The starting design was a 67-residue minibinder that laid two helices against a largely helical target, with an N-terminal loop and a strand adding contacts. The target was the Nu1 subunit of terminase, a phage DNA packaging protein from Succinivibrionaceae, or possibly one domain of it. All structures and binding effects described here were predicted by computation, and none was measured.

Target sequence: MSDYFSDGVSRRAFARDIGVDEKTVRNLISKGILTTDSNQQISLSQGRKAYNTYKKKQEQASEKIEKISKKVCADLNGKNSQDFKKLLTSWLEGIDSNPGQVLNSAKAYLTALQVQEQKMKVDEMEKRLIPVERINRDAEEAGSLIRSKLITIPSRVATICEGRTARDIEEIIDTEINKALEELQKLFV

Starting binder: MLERYGKETRDEDGEVVYVFDYRKFWRRLLEAARQAKEDLRRLRESGELTPEKGIAVESAVIAYVLN

Backbone model:
């Protein structure tokens, strides 16, 4: 359909209508969330509907990630072994109610860590370019190595350990941690 | 993460540069792993270890090292 929208408005007018800047509207068009007609205009009715659906999805994902991220950051600010135990106890109680949620919770947790890491990289770049670039490159390498070795353990453990005894579960996870540490040790030489 | 693991050193020209301290990063990772194994053993001995709790313990290793 290459016709014109009867309620078409410019990208600027549409951005004004939904309360965002025009860069946001252009990004939504490039993602295929918003469509334009032959005059590069956006339907007010279709555009509002698409944006509201997109915004609700983003708010739901962001709320889950922020909740986990906030809890982890607050709990780790304590820094000692007793605070670390309290963090684990809190997580274990929060996860206990549904085995199917463990994988989703682990994925949301890892996403929150990735978001926090990206924010720290942006903050460092704004301070000092030359020293930040060297530290940032090495930090990215270390973070990538950790993620590549550890990000798959939760999904493997969730599948492998179903229906197993506590002894089997401990042995399986201990083995996965040791294997990951051995592989990381070789890469950090 | 960058604040915790940055250190000063000298390049080949003798100029002070900042680099990532892999040794400190590795030591912190080992500490988190030792704690996680201890927590897994405690949960097994009390009869409370489930796959979900094991995953939470393992995921905490990543959080401890990166924060």
């Amino acid at each position: 359909m290459s016709d014109y929208f009867s309620d078409g408005v410019s990208r600027r007018a549409f951005a004004r209508d939904i309360g965002v800047d025009e860069k946001t509207v252009r990004n939504l068009i490039s993602k295929g969330i918003l469509t334009t007609d032959s005059n590069q205009q956006i339907s007010l009715s279709q555009g509002r509907k698409a944006y509201n659906t997109y915004k609700k999805k983003q708010e739901q994902a962001s709320e889950k990630i922020e909740k986990i991220s906030k809890k982890v950051c607050a709990d780790l600010n304590g820094k000692n072994s007793q605070d670390f135990k309290k963090l684990l106890t809190s997580w274990l109680e929060g996860i206990d109610s549904n085995p199917g949620q463990v994988l989703n919770s682990a994925k949301a947790y890892l996403t929150a860590l990735q978001v926090q890491e990206q924010k720290m990289k942006v903050d460092e770049m704004e301070k000092r370019l030359i020293p930040v670039e060297r530290i940032n490159r090495d930090a990215e390498e270390a973070g990538s190595l950790i993620r590549s070795k550890l990000i798959t353990i939760p999904s493997r453990v969730a599948t492998i350990c179903e229906g197993r005894t506590a002894r089997d579960i401990e042995e399986i996870i201990d083995t996965e941690i040791n294997k990951a540490l051995e592989e990381l040790q070789k890469l950090f030489v | 993460m960058l604040e915790r693991y940055g250190k000063e050193t000298r390049d080949e020209d003798g100029e002070v540069v900042y680099v990532f301290d892999y040794r400190k990063f590795w030591r912190r990772l080992l500490e988190a792993a030792r704690q996680a194994k201890e927590d897994l053993r405690r949960l097994r001995e009390s009869g409370e270890l489930t796959p979900e709790k094991g995953i939470a313990v393992e995921s905490a290793v990543i959080a401890y090292v990166l924060n």

Each round made substitutions in the parent sequence, the best binder up to that point, and was judged against it. Substituted residues always belong to the binder.

Round 1 put aspartate in place of Glu52, alanine in place of Ser59 and phenylalanine in place of Leu66, all in the second helix. Glu52 had touched target Ile95, Pro99 and Val102, Ser59 had met target Tyr109, and Leu66 had only grazed target Leu113. Computed binding went down. The variant could not be placed reliably, so no single substitution could be blamed.

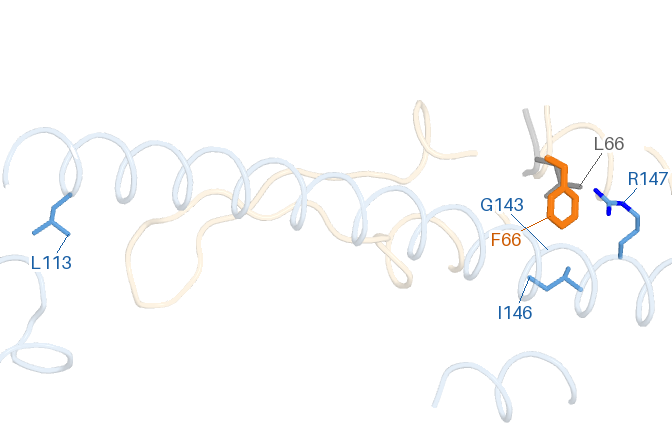
Phenylalanine (orange) in place of Leu66 (gray), with target Leu113, Ile146 and Arg147 in blue. Throughout, dashed lines are the polar contacts of just the one model drawn; a bond that most other predictions lack is treated as absent in the text.

Round 2 combined serine in place of Phe20, aspartate in place of Glu52 and valine in place of Ile55. Phe20, on the second strand, had covered target Asp138, Ala139 and Ala142, while Ile55, a turn from Glu52, had met target Val102, Pro154, Val157 and Ala158. The predicted effect was negative. No dependable pose emerged, and lost aromatic packing was only one possible cause.

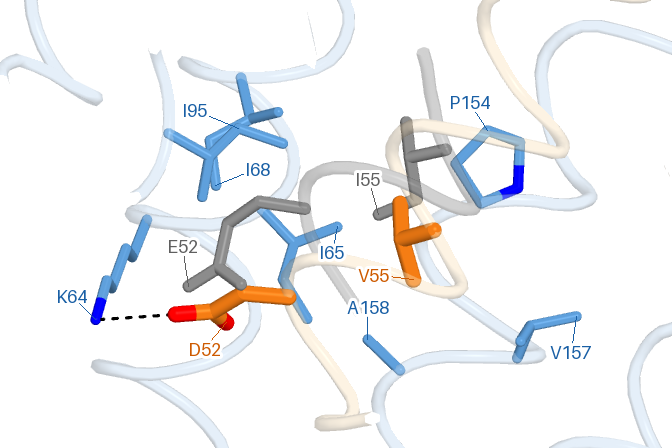
Valine in place of Ile55 and aspartate in place of Glu52, with target Ile95, Pro154, Val157 and Ala158.

Round 3 tried phenylalanine in place of Trp26, which lay in the first helix against target Leu181, Leu184, Gln185 and Phe188. The substitution was computed to be unfavorable. Its contacts were uncertain, but the smaller ring may have covered this mostly hydrophobic patch less fully.

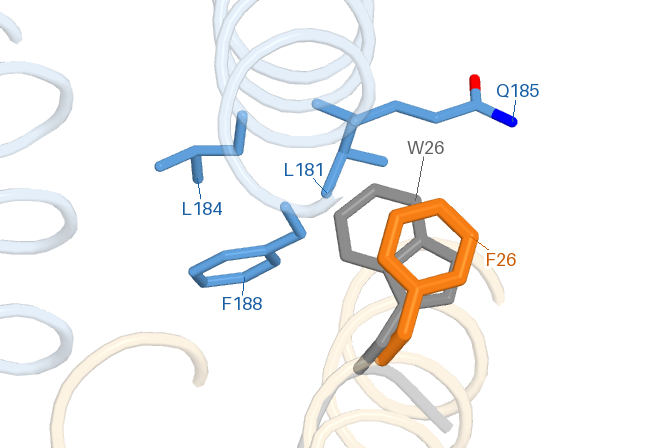
Phenylalanine in place of Trp26, overlaid on the parent's pose, with target Leu181, Leu184, Gln185 and Phe188.

Round 4 put glutamate in place of Arg44, a first-helix residue that touched target Ala166 and Arg167 and formed a salt bridge with target Glu170. Computed binding fell. The pose was unresolved, though reversing the charge plausibly turned attraction to Glu170 into repulsion.

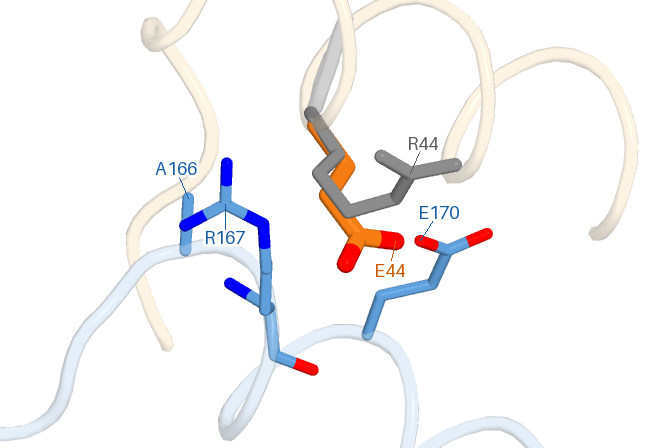
Glutamate in place of Arg44, overlaid on the parent's pose, with target Ala166, Arg167 and Glu170.

Round 5 tested valine in place of Met1, which rested on target Ala139 from the N-terminal loop. This had a negative predicted effect. With no trustworthy pose, valine's shorter reach remained a tentative explanation.

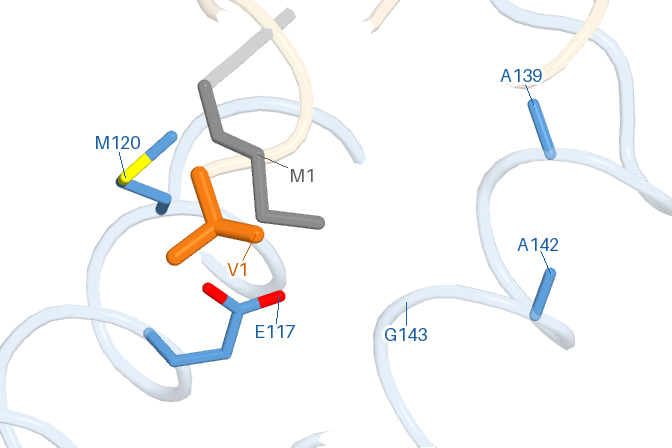
Valine in place of Met1, with target Ala139, Ala142 and Gly143.

Round 6 introduced aspartate in place of Lys53, which lay against target Leu92 from the second helix and paired with target Asp96. Computed binding went down. The new contacts could not be established, but a short acidic side chain would probably give up both the packing and the salt bridge.

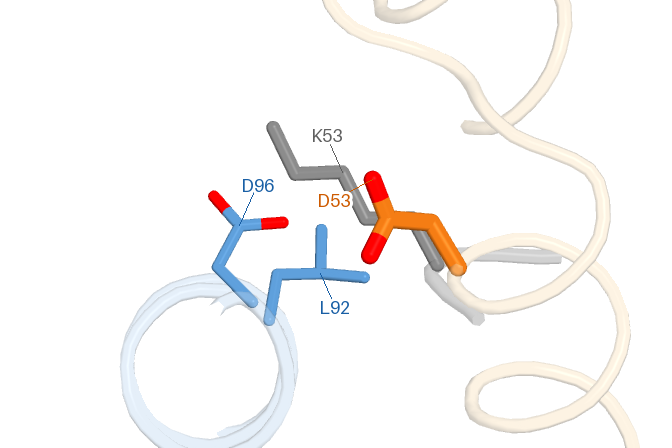
Aspartate in place of Lys53, overlaid on the parent's pose, with target Leu92 and Asp96.

Round 7, still working from the starting design, put valine in place of Glu58, a second-helix residue touching target Ile153. Computed binding went up sharply, and the variant became the parent sequence. Val58 kept that contact and added target Ile173, probably sparing the cost of burying a charge among hydrophobic side chains. Elsewhere, binder Met1 gained target Ile146, and binder Phe25 traded target Phe188 for Leu184.

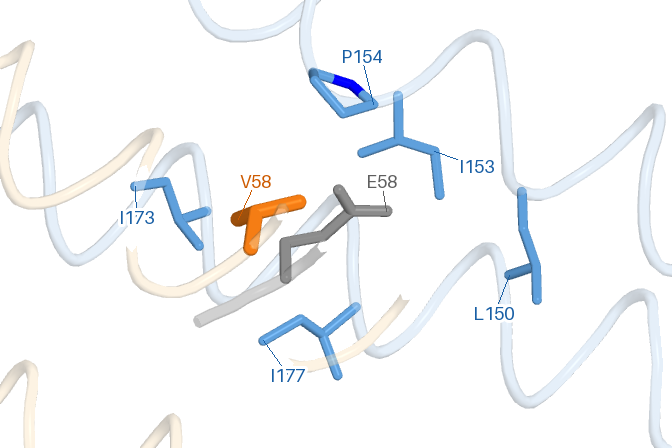
Valine in place of Glu58, with target Leu150, Ile153, Ile173 and Ile177.

Round 8 brought valine in place of Trp26, valine in place of Ala60 and leucine in place of Tyr64. Trp26 had covered target Leu181, Leu184 and Gln185. In the second helix, Ala60 had met target Phe84, Leu87 and Leu88, and Tyr64 had shared Phe84. The combination was computed to be strongly unfavorable. No reliable pose was found to distinguish lost aromatic surface from crowding at position 60.

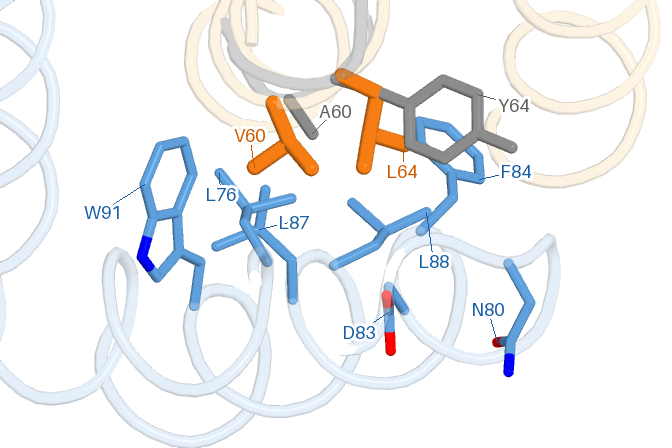
Valine in place of Ala60 and leucine in place of Tyr64, overlaid on the parent's pose, with target Phe84, Leu87 and Leu88.

Round 9 tried tyrosine in place of Arg44, the salt-bridge partner of target Glu170. The predicted effect was large and negative. Tyrosine still touched target Ala166, Arg167 and Glu170 but could not form the bridge. Binder Arg41 took it over, while coming close to the like charge of target Arg167. Together with round 4, this suggested that position 44 needed its positive charge.

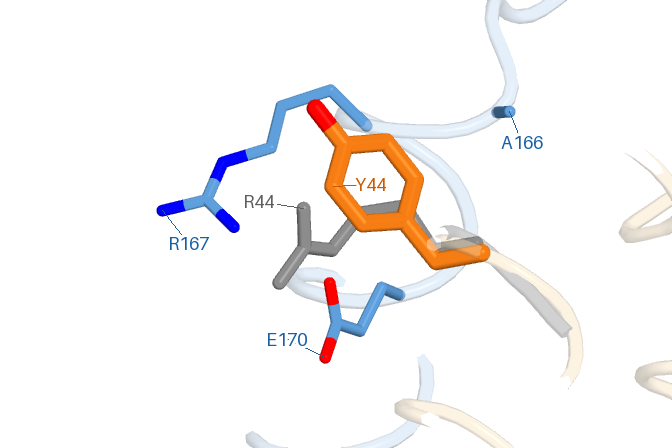
Tyrosine in place of Arg44, with the parent overlaid on the new pose beside target Ala166, Arg167 and Glu170.

Round 10 tested valine in place of Ile55, which by then leaned on target Ala158. Computed binding rose, and the substitution was carried forward. Val55 touched both target Val157 and Ala158, so the smaller side chain may have fitted more snugly, although binder Glu52 lost target Ile95. In round 2, the accompanying substitutions or the different parent may have hidden this benefit.

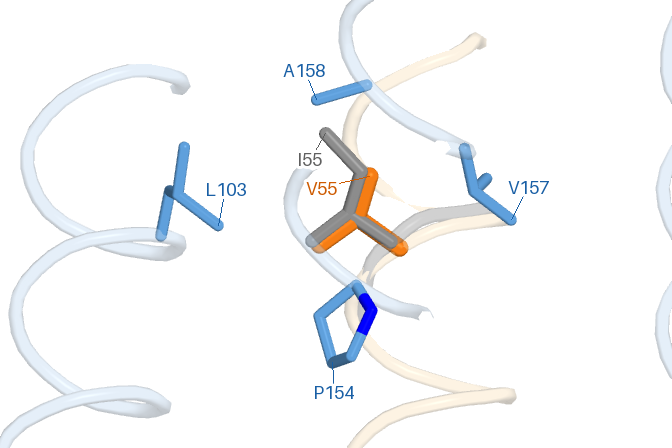
Valine in place of Ile55, with target Pro154, Val157 and Ala158.

Round 11 put leucine in place of Val16, a second-strand residue with no lasting target contact. Computed binding was essentially unchanged, and the parent sequence stayed. Leucine also failed to engage the target, consistent with a position outside the interface.

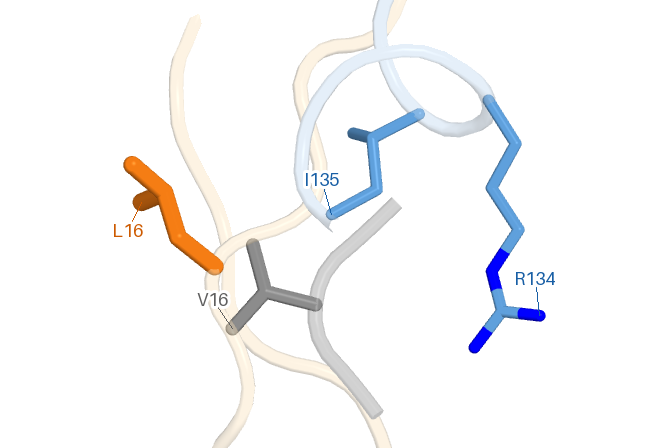
Leucine in place of Val16, with target Arg134 and Ile135.

Round 12 combined tryptophan in place of Glu3, leucine in place of Gly6 and methionine in place of Val61. Glu3 in the N-terminal loop and Gly6 in the first strand had made no persistent contact, while Val61 in the second helix had touched target Phe84. The predicted effect was positive, and all three entered the parent sequence. In a shifted pose, Trp3 lay on target Met120, Lys121 and Glu124, Leu6 met target Ile135, and Met61 reached target Ile177, while binder Val58 lost target Ile173. Added nonpolar packing probably helped, but the credit could not be divided.

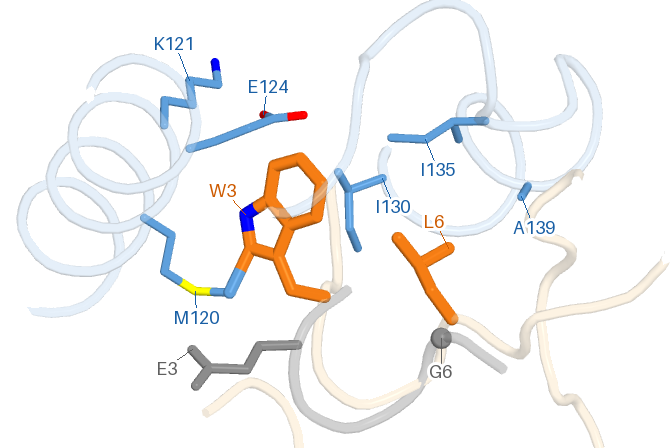
Tryptophan in place of Glu3 and leucine in place of Gly6, with target Met120, Lys121, Glu124 and Ile135.

Round 13 introduced tryptophan in place of Asp39, which just brushed target Leu88 from the first helix. The substitution was computed to be unfavorable. The ring settled against target Leu88 and Leu92, but binder Ser59 lost target Tyr109. Its bulk may have disturbed the second helix, though the contacts gave no clear explanation.

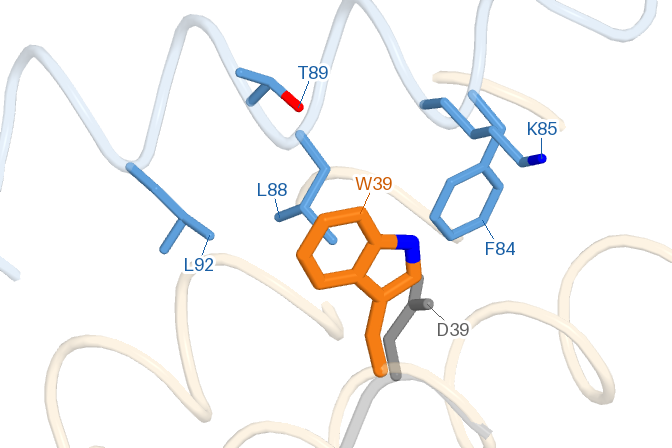
Tryptophan in place of Asp39, with target Phe84, Leu88 and Leu92.

Round 14 tried asparagine in place of Glu15, which formed a salt bridge from the second strand to target Arg134. The predicted effect was roughly neutral, and glutamate was retained. Asn15 made no stable contact, suggesting that the bridge contributed little.

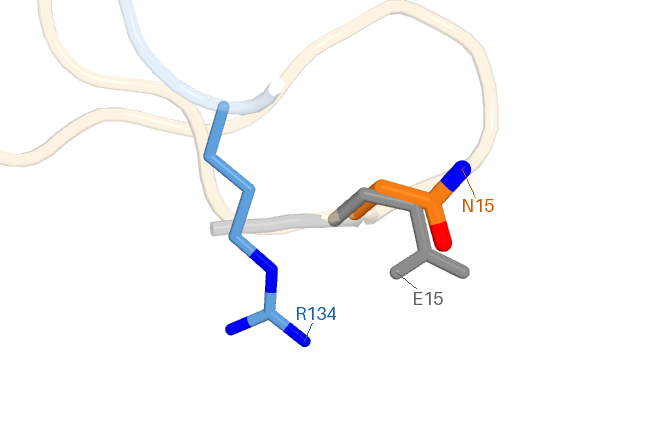
Asparagine in place of Glu15, with target Arg134.

Round 15 put threonine in place of Arg42, arginine in place of Leu49 and glutamate in place of Lys53. Arg42, in the first helix, had sat near the like charge of target Lys85. Leu49, between the helices, had covered target Ala166, Ile169 and Glu170, and Lys53 had touched target Leu92. Computed binding dropped steeply. Thr42 and Glu53 held no steady contacts, Arg49 kept only target Ala166, and binder Arg44 lost that same residue. Lost packing probably outweighed any relief from repulsion, though no substitution was isolated.

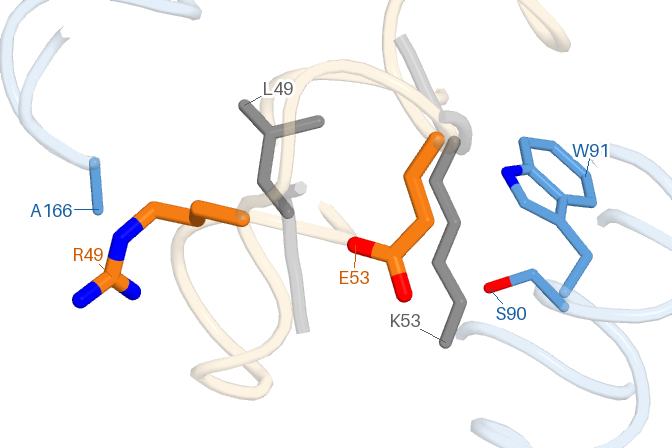
Arginine in place of Leu49 and glutamate in place of Lys53, with the parent overlaid on the new pose beside target Ser90, Trp91 and Ala166.

The best design was that of round 12, with predicted binding far above the start and a confidently modelled interface. It carried tryptophan in place of Glu3, leucine in place of Gly6, valine in place of both Ile55 and Glu58, and methionine in place of Val61.

Final binder: MLWRYLKETRDEDGEVVYVFDYRKFWRRLLEAARQAKEDLRRLRESGELTPEKGVAVVSAMIAYVLN

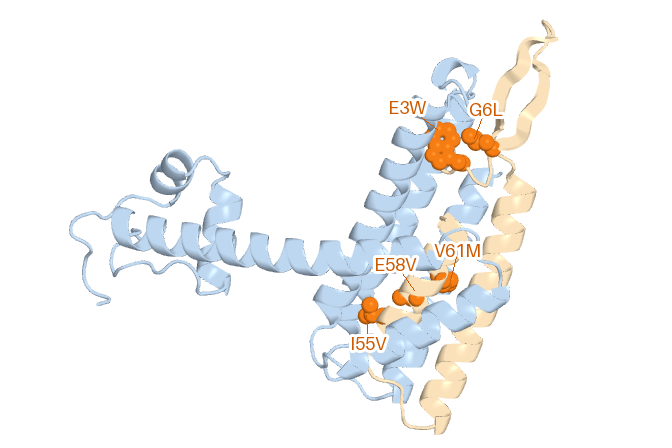
The final complex, with the target pale blue, the binder pale orange and side chains that differ from the start as orange spheres.

Overall, the predictions favored a broad hydrophobic face on the binder. The clearest preference was for valine over glutamate at position 58, facing target Ile153, followed by a compact valine at 55 against target Val157 and Ala158. They also favored a large aromatic at 26 for the patch from target Leu181 to Phe188, and arginine at 44 to pair with target Glu170. Binder Met1 and Lys53 were better kept. Support for binder Trp3, Leu6 and Met61, and for keeping Phe20, Leu49, Ala60 and Tyr64, came only from grouped substitutions. The predictions argued against acidic residues at binder positions 44, 53 and 58, smaller side chains at 26, and tryptophan at 39, where extra contact came with lower computed binding.